# Fitting an antibody to a helical site on a Roseovarius protein

The target was a putative small protein from Roseovarius: MTPRRISPQSLLSRIATLRRRHQDIDARITTEHQRPMPDMAMLKRLKQERLGLKDAIHVTRMMLGRIQPDTVRTG

The starting binder was this antibody Fv: VH: QVQLVESGGGSVQPGRSLRLSCEASGFFFRYALMHWVRQPPGKGLEWVSSISHDGDITAYADSVKGRFTISRDNARNSLYLQMNSLRLEDTAFYYCAKSSYFPSSGTIGIAYWGQGTLVTVSS VL: QSVLTQPPSASGTPGQRVTISCSGSSSIFGRYNIYWYQQLPGTAPKLLIYRNDNRPSGVPDRFSGSRSGTSASLAISGLRSEDEADYYCAAFDPSSPQDGVFGTGTKVTVL

Structure prediction before any mutation:
């Protein structure tokens, strides 16, 4: 089986999808914190998902940087 | 907390196959970069294979290319290593490992390891 | 194949400072950051130092990392009996693990 080539456009699309989900999770955490009695189990789950999304975004950005070093800004 | 539990190790003759499993909990597995790392008894660590969070990007050490296949099932929070055409030199503890992002430094590195499963290849 | 070389052993008495070297090619040290792992007897490795000199939460400050040129070093100050373990340096980028490598390992003995 030959190695697959991953296009920069595919990686950029994956980053955009992950960032959109991260924004949604941030909004849900903010909303839950503002409730009179926040659901602490839900907050823990949302915060764990937010951490996982951050990992995936940064790994995908590093993969993009190896293909196009001059087009990826370091954070 | 993050837990990684490997299984599927055992003793086999050269040329046979084994399939290792790793069950993950305490984090969102579907977003994690995952690895297999091995350690022959009494010897050092050797990276074996890695797989991206969505399974589309895989990498292998030259010593295992064509014989081992990494895969994942994100619905079951499971990582796998299919090991074919096993050789004496594949004898090792096999660890499941998870990378994490470190915001203070902006880097990614292997942060969590399972306890390992022993694969012994002998005639 | 690229190799990160460590001394096979190091030793000290309680309270002493022990250092472990990790040396490699200029191609490794020009591209990758250095990580350190502690492996207590009969256990899995544990991350000790990331990106050359950073400690994750929960790692005591008596552990420190550094690098210069084509060499890196792990220092253990105030040596304790529980520090008796194998220590590995590693150089890899998780997004390109095929280019990465673990060091040969150092057994630290507390006398």
């Amino acid at each position: 089986m030959t190695p697959r080539r991953i296009s920069p456009q595919s990686l950029l699309s994956r980053i955009a999808t992950l960032r959109r989900r991260h924004q949604d999770i941030d909004a849900r955490i903010t909303t839950e914190h503002q409730r009179p009695m926040p659901d602490m189990a839900m907050l823990k789950r949302l915060k764990q998902e937010r951490l996982g999304l951050k990992d995936a975004i940064h790994v995908t950005r590093m993969m993009l940087g190896r293909i196009q070093p001059d087009t990826v800004r370091t954070g | 907390q993050v837990q990684l539990v490997e299984s599927g190790g055992g003793s086999v003759q050269p040329g046979r196959s084994l399939r290792l499993s790793c069950e993950a909990s305490g984090f969102f597995f579907r977003y994690a970069l995952m690895h297999w790392v091995r350690q022959p008894p009494g010897k050092g660590l050797e990276w074996v294979s890695s797989i991206s969070h969505d399974g589309d990007i895989t990498a292998y050490a030259d010593s295992v290319k064509g014989r081992f296949t990494i895969s994942r099932d994100n619905a079951r929070n499971s990582l796998y290593l299919q090991m074919n055409s096993l050789r004496l030199e594949d004898t090792a503890f096999y660890y499941c490992a998870k990378s994490s992002y470190f915001p203070s430094s902006g880097t990614i590195g292997i942060a969590y390891w399972g306890q390992g499963t022993l694969v012994t290849v002998s005639s | 194949q690229s190799v990160l070389t460590q001394p096979p052993s190091a030793s000290g008495t309680p309270g002493q400072r022990v250092t472990i070297s990790c040396s490699g090619s200029s191609s490794i040290f020009g591209r990758y950051n250095i990580y350190w792992y502690q492996q207590l007897p009969g256990t899995a490795p544990k991350l000790l130092i990331y990106r050359n000199d950073n400690r994750p939460s929960g790692v005591p400050d008596r552990f420190s990392g550094s690098r210069s040129g084509t060499s890196a070093s792990l220092a253990i100050s105030g040596l304790r009996s529980e520090d008796e373990a194998d220590y590995y340096c590693a150089a890899f980028d998780p997004s390109s693990p095929q280019d990465g490598v673990f060091g040969t390992g150092t057994k630290v003995t507390v006398l």

The site was mostly helical. Small residues, G52 and A56, sat among hydrophobic ones such as L53, V59, M62 and M63, with charge supplied by residues including R14, E49, D55 and R66.

I'll mark the antibody's heavy and light chains H: and L:, each numbered sequentially, and leave target residues unprefixed. Every structure and change in binding was predicted, not measured. Each mutant was built on and compared with the template, the best design so far.

## CDR-H2 and the CDR3 loops

Let's begin with H:S52W, in CDR-H2, where the serine only grazed M63. Predicted binding was stronger, and this mutant became the template. The tryptophan lay against L11, V59, T60 and M63. Covering that largely hydrophobic patch probably outweighed the packing lost between H:F28 and R45 and between H:D56 and R14.

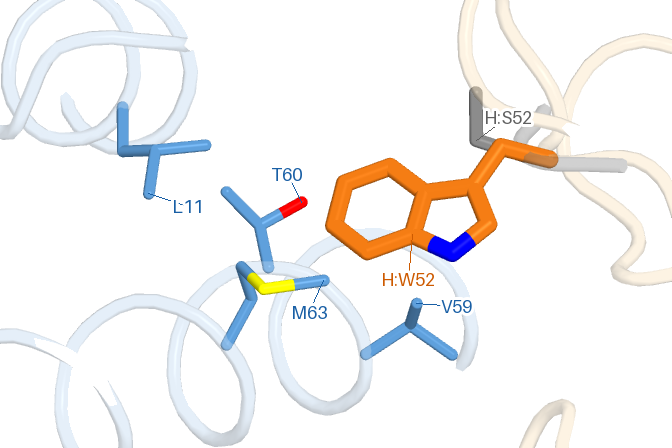
H:S52W, with the old side chain gray, the new one orange, and target residues L11, V59, T60 and M63 blue. These views use one predicted model apiece and draw its polar contacts as dashes; only those that persist from model to model count as bonds in the text.

Next came H:D56G + H:I108F. The aspartate had formed a salt bridge with R14, and the isoleucine, in CDR-H3, had rested on H58, V59 and M62. Computed binding fell sharply. No reliable pose emerged, so the lost charge pair and crowding by the phenyl ring both remained suspects.

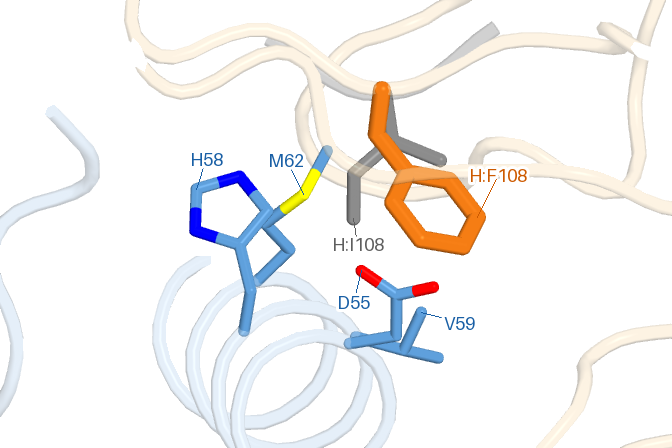
H:I108F beside D55, H58, V59 and M62.

In CDR-L3, L:Q98L replaced a glutamine that lay against M1. This mutant ranked lower. Leucine merely brushed M63, and although H:F28 regained R45, the salt bridge from L:D99 to R66 disappeared. That was plausibly a poor exchange.

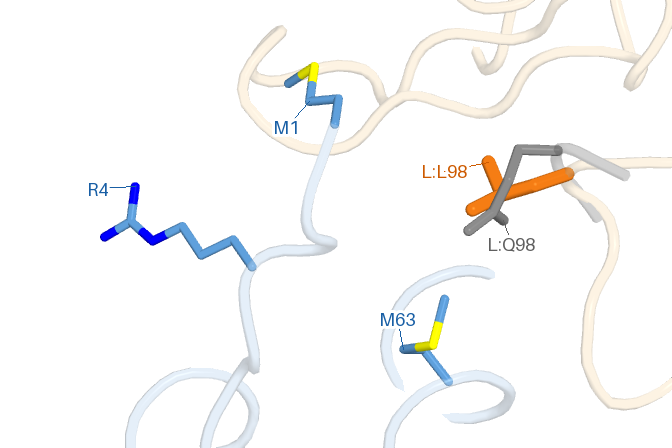
L:Q98L with M1, R4 and M63.

## CDR-H1, CDR-H2 and the surrounding loops

H:G26T + H:T58Y changed two residues with only glancing contacts, to Q48 and T2 respectively. Predicted binding was reduced. The new threonine still hardly reached Q48, while the tyrosine packed against P3 and H:D56 gained a salt bridge with R4. Those added contacts did not explain the decline.

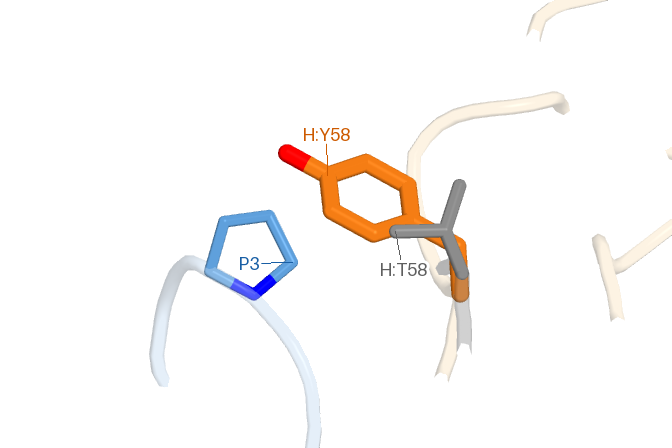
H:T58Y next to P3.

Now consider H:Y31N + H:Y101I. In CDR-H1, H:Y31 had covered L18, E49, G52, L53 and A56 and hydrogen-bonded to E49. H:Y101 had leaned on D55 and H58, with a backbone hydrogen bond to D55. The pair was predicted to destabilize the complex greatly, and the antibody could not be placed with confidence. Smaller side chains presumably failed to replace one or both rings.

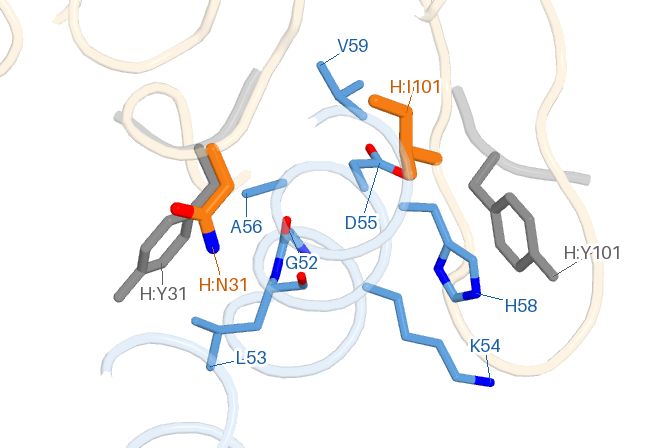
H:Y31N + H:Y101I overlaid on the template's pose, near G52, L53, D55, A56 and H58.

H:Y31E + L:S96E altered the same CDR-H1 tyrosine, along with a serine that touched and hydrogen-bonded to R66. The mutant ranked far lower, and its pose was uncertain. Glutamate might have suited R66, but at H:31 it would have put negative charge near E49 and stripped away the aromatic surface.

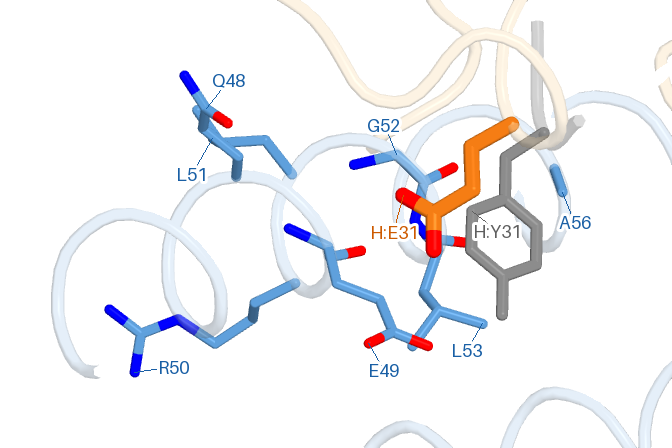
H:Y31E overlaid on the template's pose, near E49, G52, L53 and A56.

Back in CDR-H2, H:I57D replaced an isoleucine that packed against I6. Predicted binding was much weaker, with no dependable structure to inspect. The likely cost was putting a carboxylate, which prefers water, into a hydrophobic contact. Nearby target arginines apparently did not compensate.

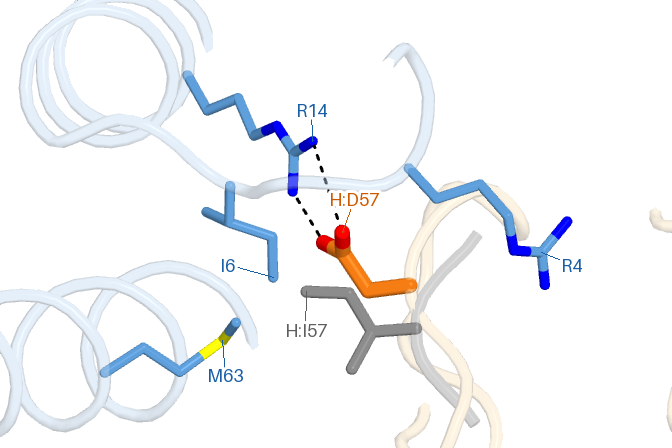
H:I57D among R4, I6, R14 and M63.

H:D56S + L:F29I changed the aspartate paired with R14 and a CDR-L1 phenylalanine with no lasting target contact. Computed binding went up, and both substitutions entered the template. Serine hydrogen-bonded to R14 and made a backbone hydrogen bond to R4. L:I29 stayed off the target, and H:Y31 lost its contact with L18.

So the H:D56 salt bridge was dispensable here, perhaps because H:D54 already paired with R14. Neither substitution was tested alone, so either could have supplied the gain.

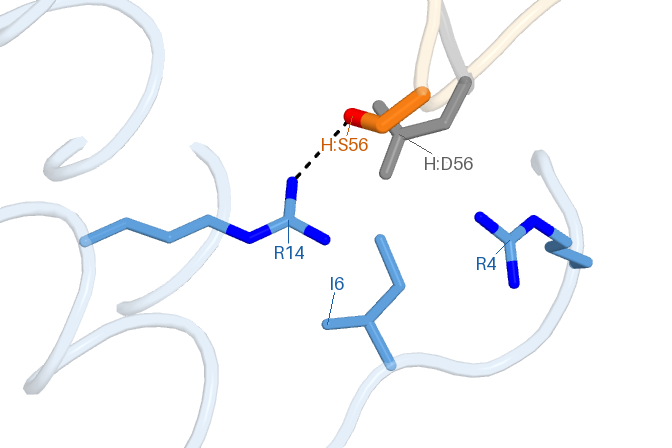
H:D56S with R4, I6 and R14.

Then came H:R30I + H:G106N. The arginine had formed a salt bridge with E49 but also sat near the positive R21, and the glycine had just reached G75. Predicted binding improved, making this the new template. The pose shifted, leaving isoleucine without a persistent contact and asparagine skimming H58 and M62. Relief of charge repulsion may have helped, though it could not be separated from the asparagine or the shift.

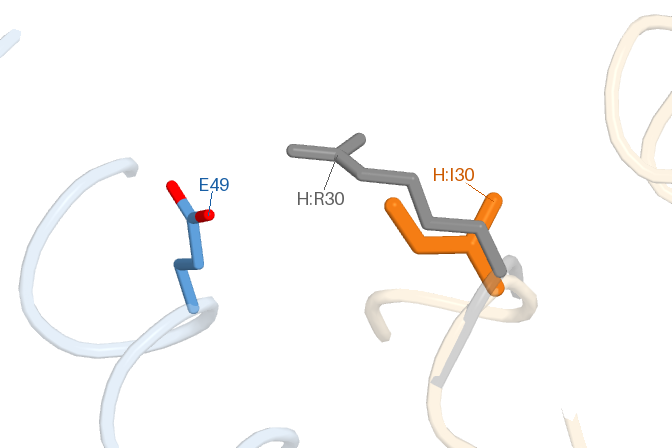
H:R30I shown with E49.

## CDR-L3 and CDR-H3 around M62

L:P97G removed a proline that sat against M62. The mutant ranked below the template. Glycine held no consistent contact with the target, and losing the ring probably cost both packing and loop rigidity.

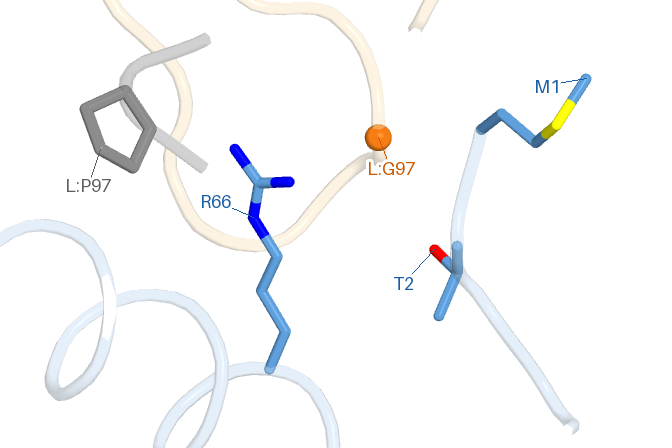
L:P97G with M1, T2 and R66, the template overlaid on the mutant's pose.

Within CDR-H3, H:S100D + H:I108V changed a serine that grazed D55 and the isoleucine spanning H58, V59 and M62. Computed binding dropped steeply. The new aspartate sat close to the likewise negative D55, and valine no longer reached H58, although H:I57 picked up M63. Repulsion and lost packing could both have contributed.

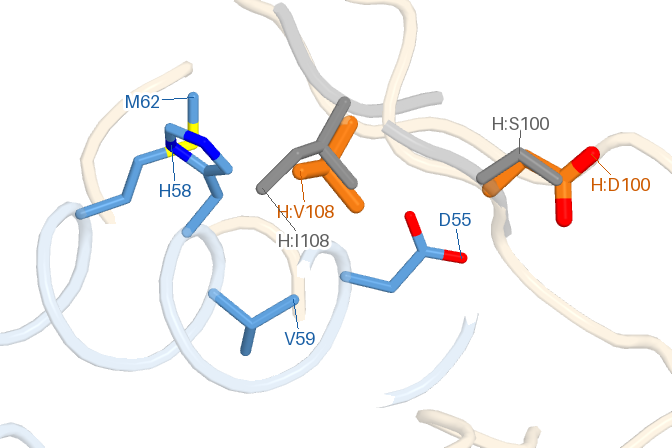
H:S100D + H:I108V beside D55, H58, V59 and M62.

What about that isoleucine alone, in H:I108T? Predicted binding was weaker. Threonine hydrogen-bonded to H58 but gave up the packing on H58, V59 and M62. A polar bond seemed to be worth less here than a well-fitted hydrophobic side chain.

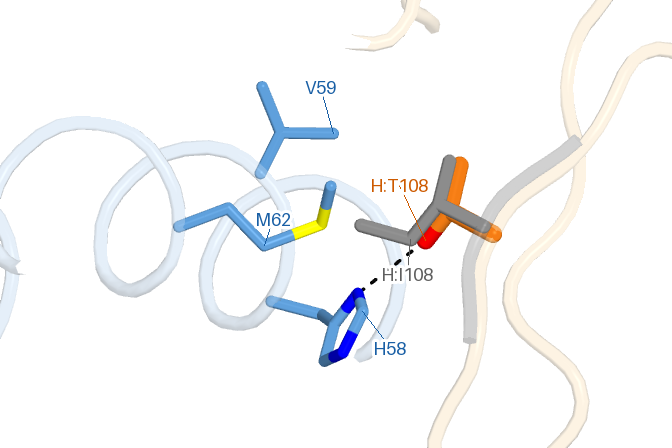
H:I108T facing H58, V59 and M62.

## CDR-H1 and the CDR3 loops

H:Y31N then appeared by itself. In this template, the tyrosine covered E49, G52, L53 and A56 and kept its hydrogen bond to E49. Predicted binding was greatly reduced, and no trustworthy pose was found. This substitution was therefore enough for a large loss. The small G52 and A56 probably left room for a ring to lie against the helix, a space asparagine could not fill.

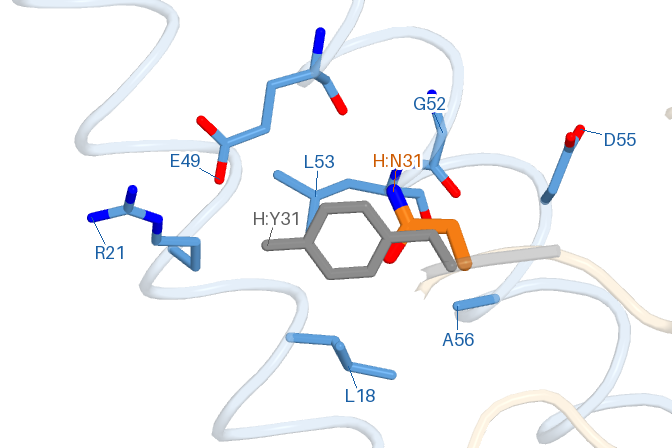
H:Y31N overlaid on the template's pose, near E49, G52, L53 and A56.

L:P97L returned to the proline on M62, this time with a larger hydrophobic residue. Computed binding went down. Like glycine, leucine found no stable contact, which suggested that proline's shape and backbone restraint mattered more than hydrophobicity alone.

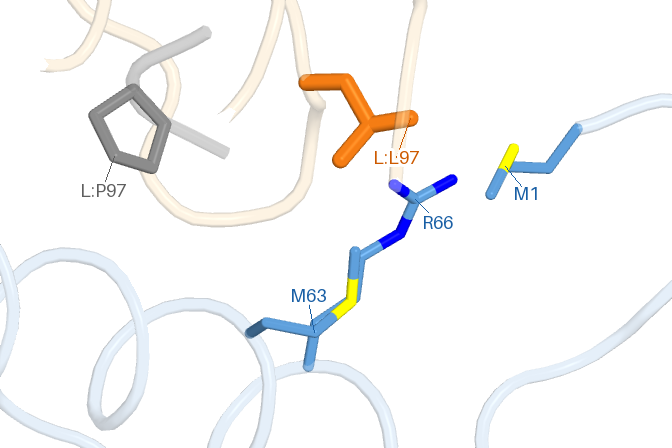
L:P97L with M1, M63 and R66, the template overlaid on the mutant's pose.

H:G26L + L:S95F replaced the glycine that brushed Q48 and a serine resting on R66. Together they were predicted to destabilize the complex. Leucine still only skimmed Q48, whereas phenylalanine packed against V59, M63 and R66 and made a backbone-to-backbone hydrogen bond with M1. The contacts left the loss unexplained. Both mutants that replaced H:G26 ranked lower, so the loop may have preferred glycine, but each carried another substitution.

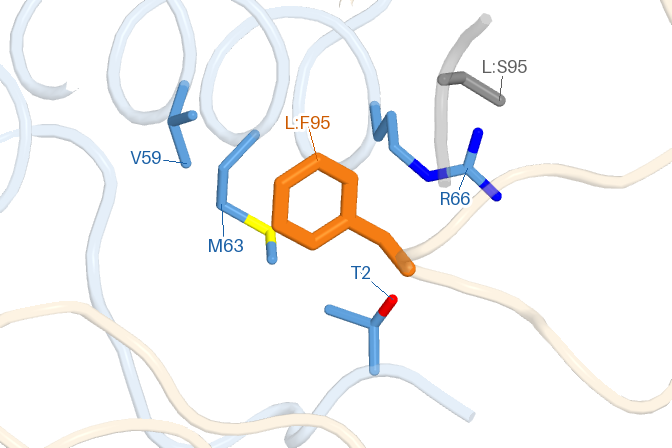
L:S95F with V59, M63 and R66, the template overlaid on the mutant's pose.

H:S99K + L:P94Y changed residues that lightly touched D55 and M62, respectively. This mutant ranked far below the template and gave no convincing pose. Lysine might have paired with D55, but either larger side chain could have crowded its loop, and losing the proline could have reshaped CDR-L3.

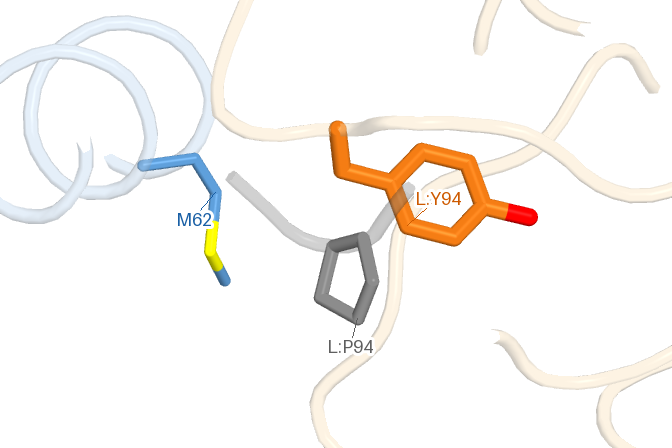
L:P94Y overlaid on the template's pose, next to M62.

## The interface as a whole

The best design overall was this one: VH: QVQLVESGGGSVQPGRSLRLSCEASGFFFIYALMHWVRQPPGKGLEWVSSIWHDGSITAYADSVKGRFTISRDNARNSLYLQMNSLRLEDTAFYYCAKSSYFPSSNTIGIAYWGQGTLVTVSS VL: QSVLTQPPSASGTPGQRVTISCSGSSSIIGRYNIYWYQQLPGTAPKLLIYRNDNRPSGVPDRFSGSRSGTSASLAISGLRSEDEADYYCAAFDPSSPQDGVFGTGTKVTVL

It carried H:R30I + H:S52W + H:D56S + H:G106N + L:F29I. Its predicted binding was far stronger than that of the starting antibody, and its interface was modelled with confidence.

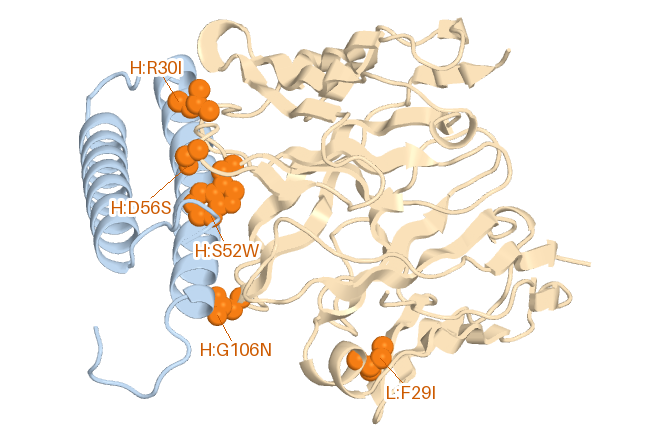
The final complex, with the target pale blue, the binder pale orange and the side chains that differ from the start as orange spheres.

So what did this target want from a binder? Above all, the predictions favored well-fitted aromatic and hydrophobic side chains. These were tyrosine at H:31 over G52 and A56, tryptophan at H:52 against L11, V59, T60 and M63, isoleucines at H:57 on I6 and at H:108 on H58, V59 and M62, and proline at L:97 on M62. H:F28, H:L33, H:H53 and H:Y101 added packing, though none was tested alone.

Around them, the favored design met charges with complementary partners: H:D54 and H:S56 for R14, H:K98 for D55, and L:S96 for R66.

The predictions went against trading the packing at H:31, H:57 or H:108 for small polar or acidic side chains, and against replacing L:P97. Less directly, they argued against like charges near D55 or R21. And extra contacts, even a new salt bridge, did not guarantee stronger predicted binding.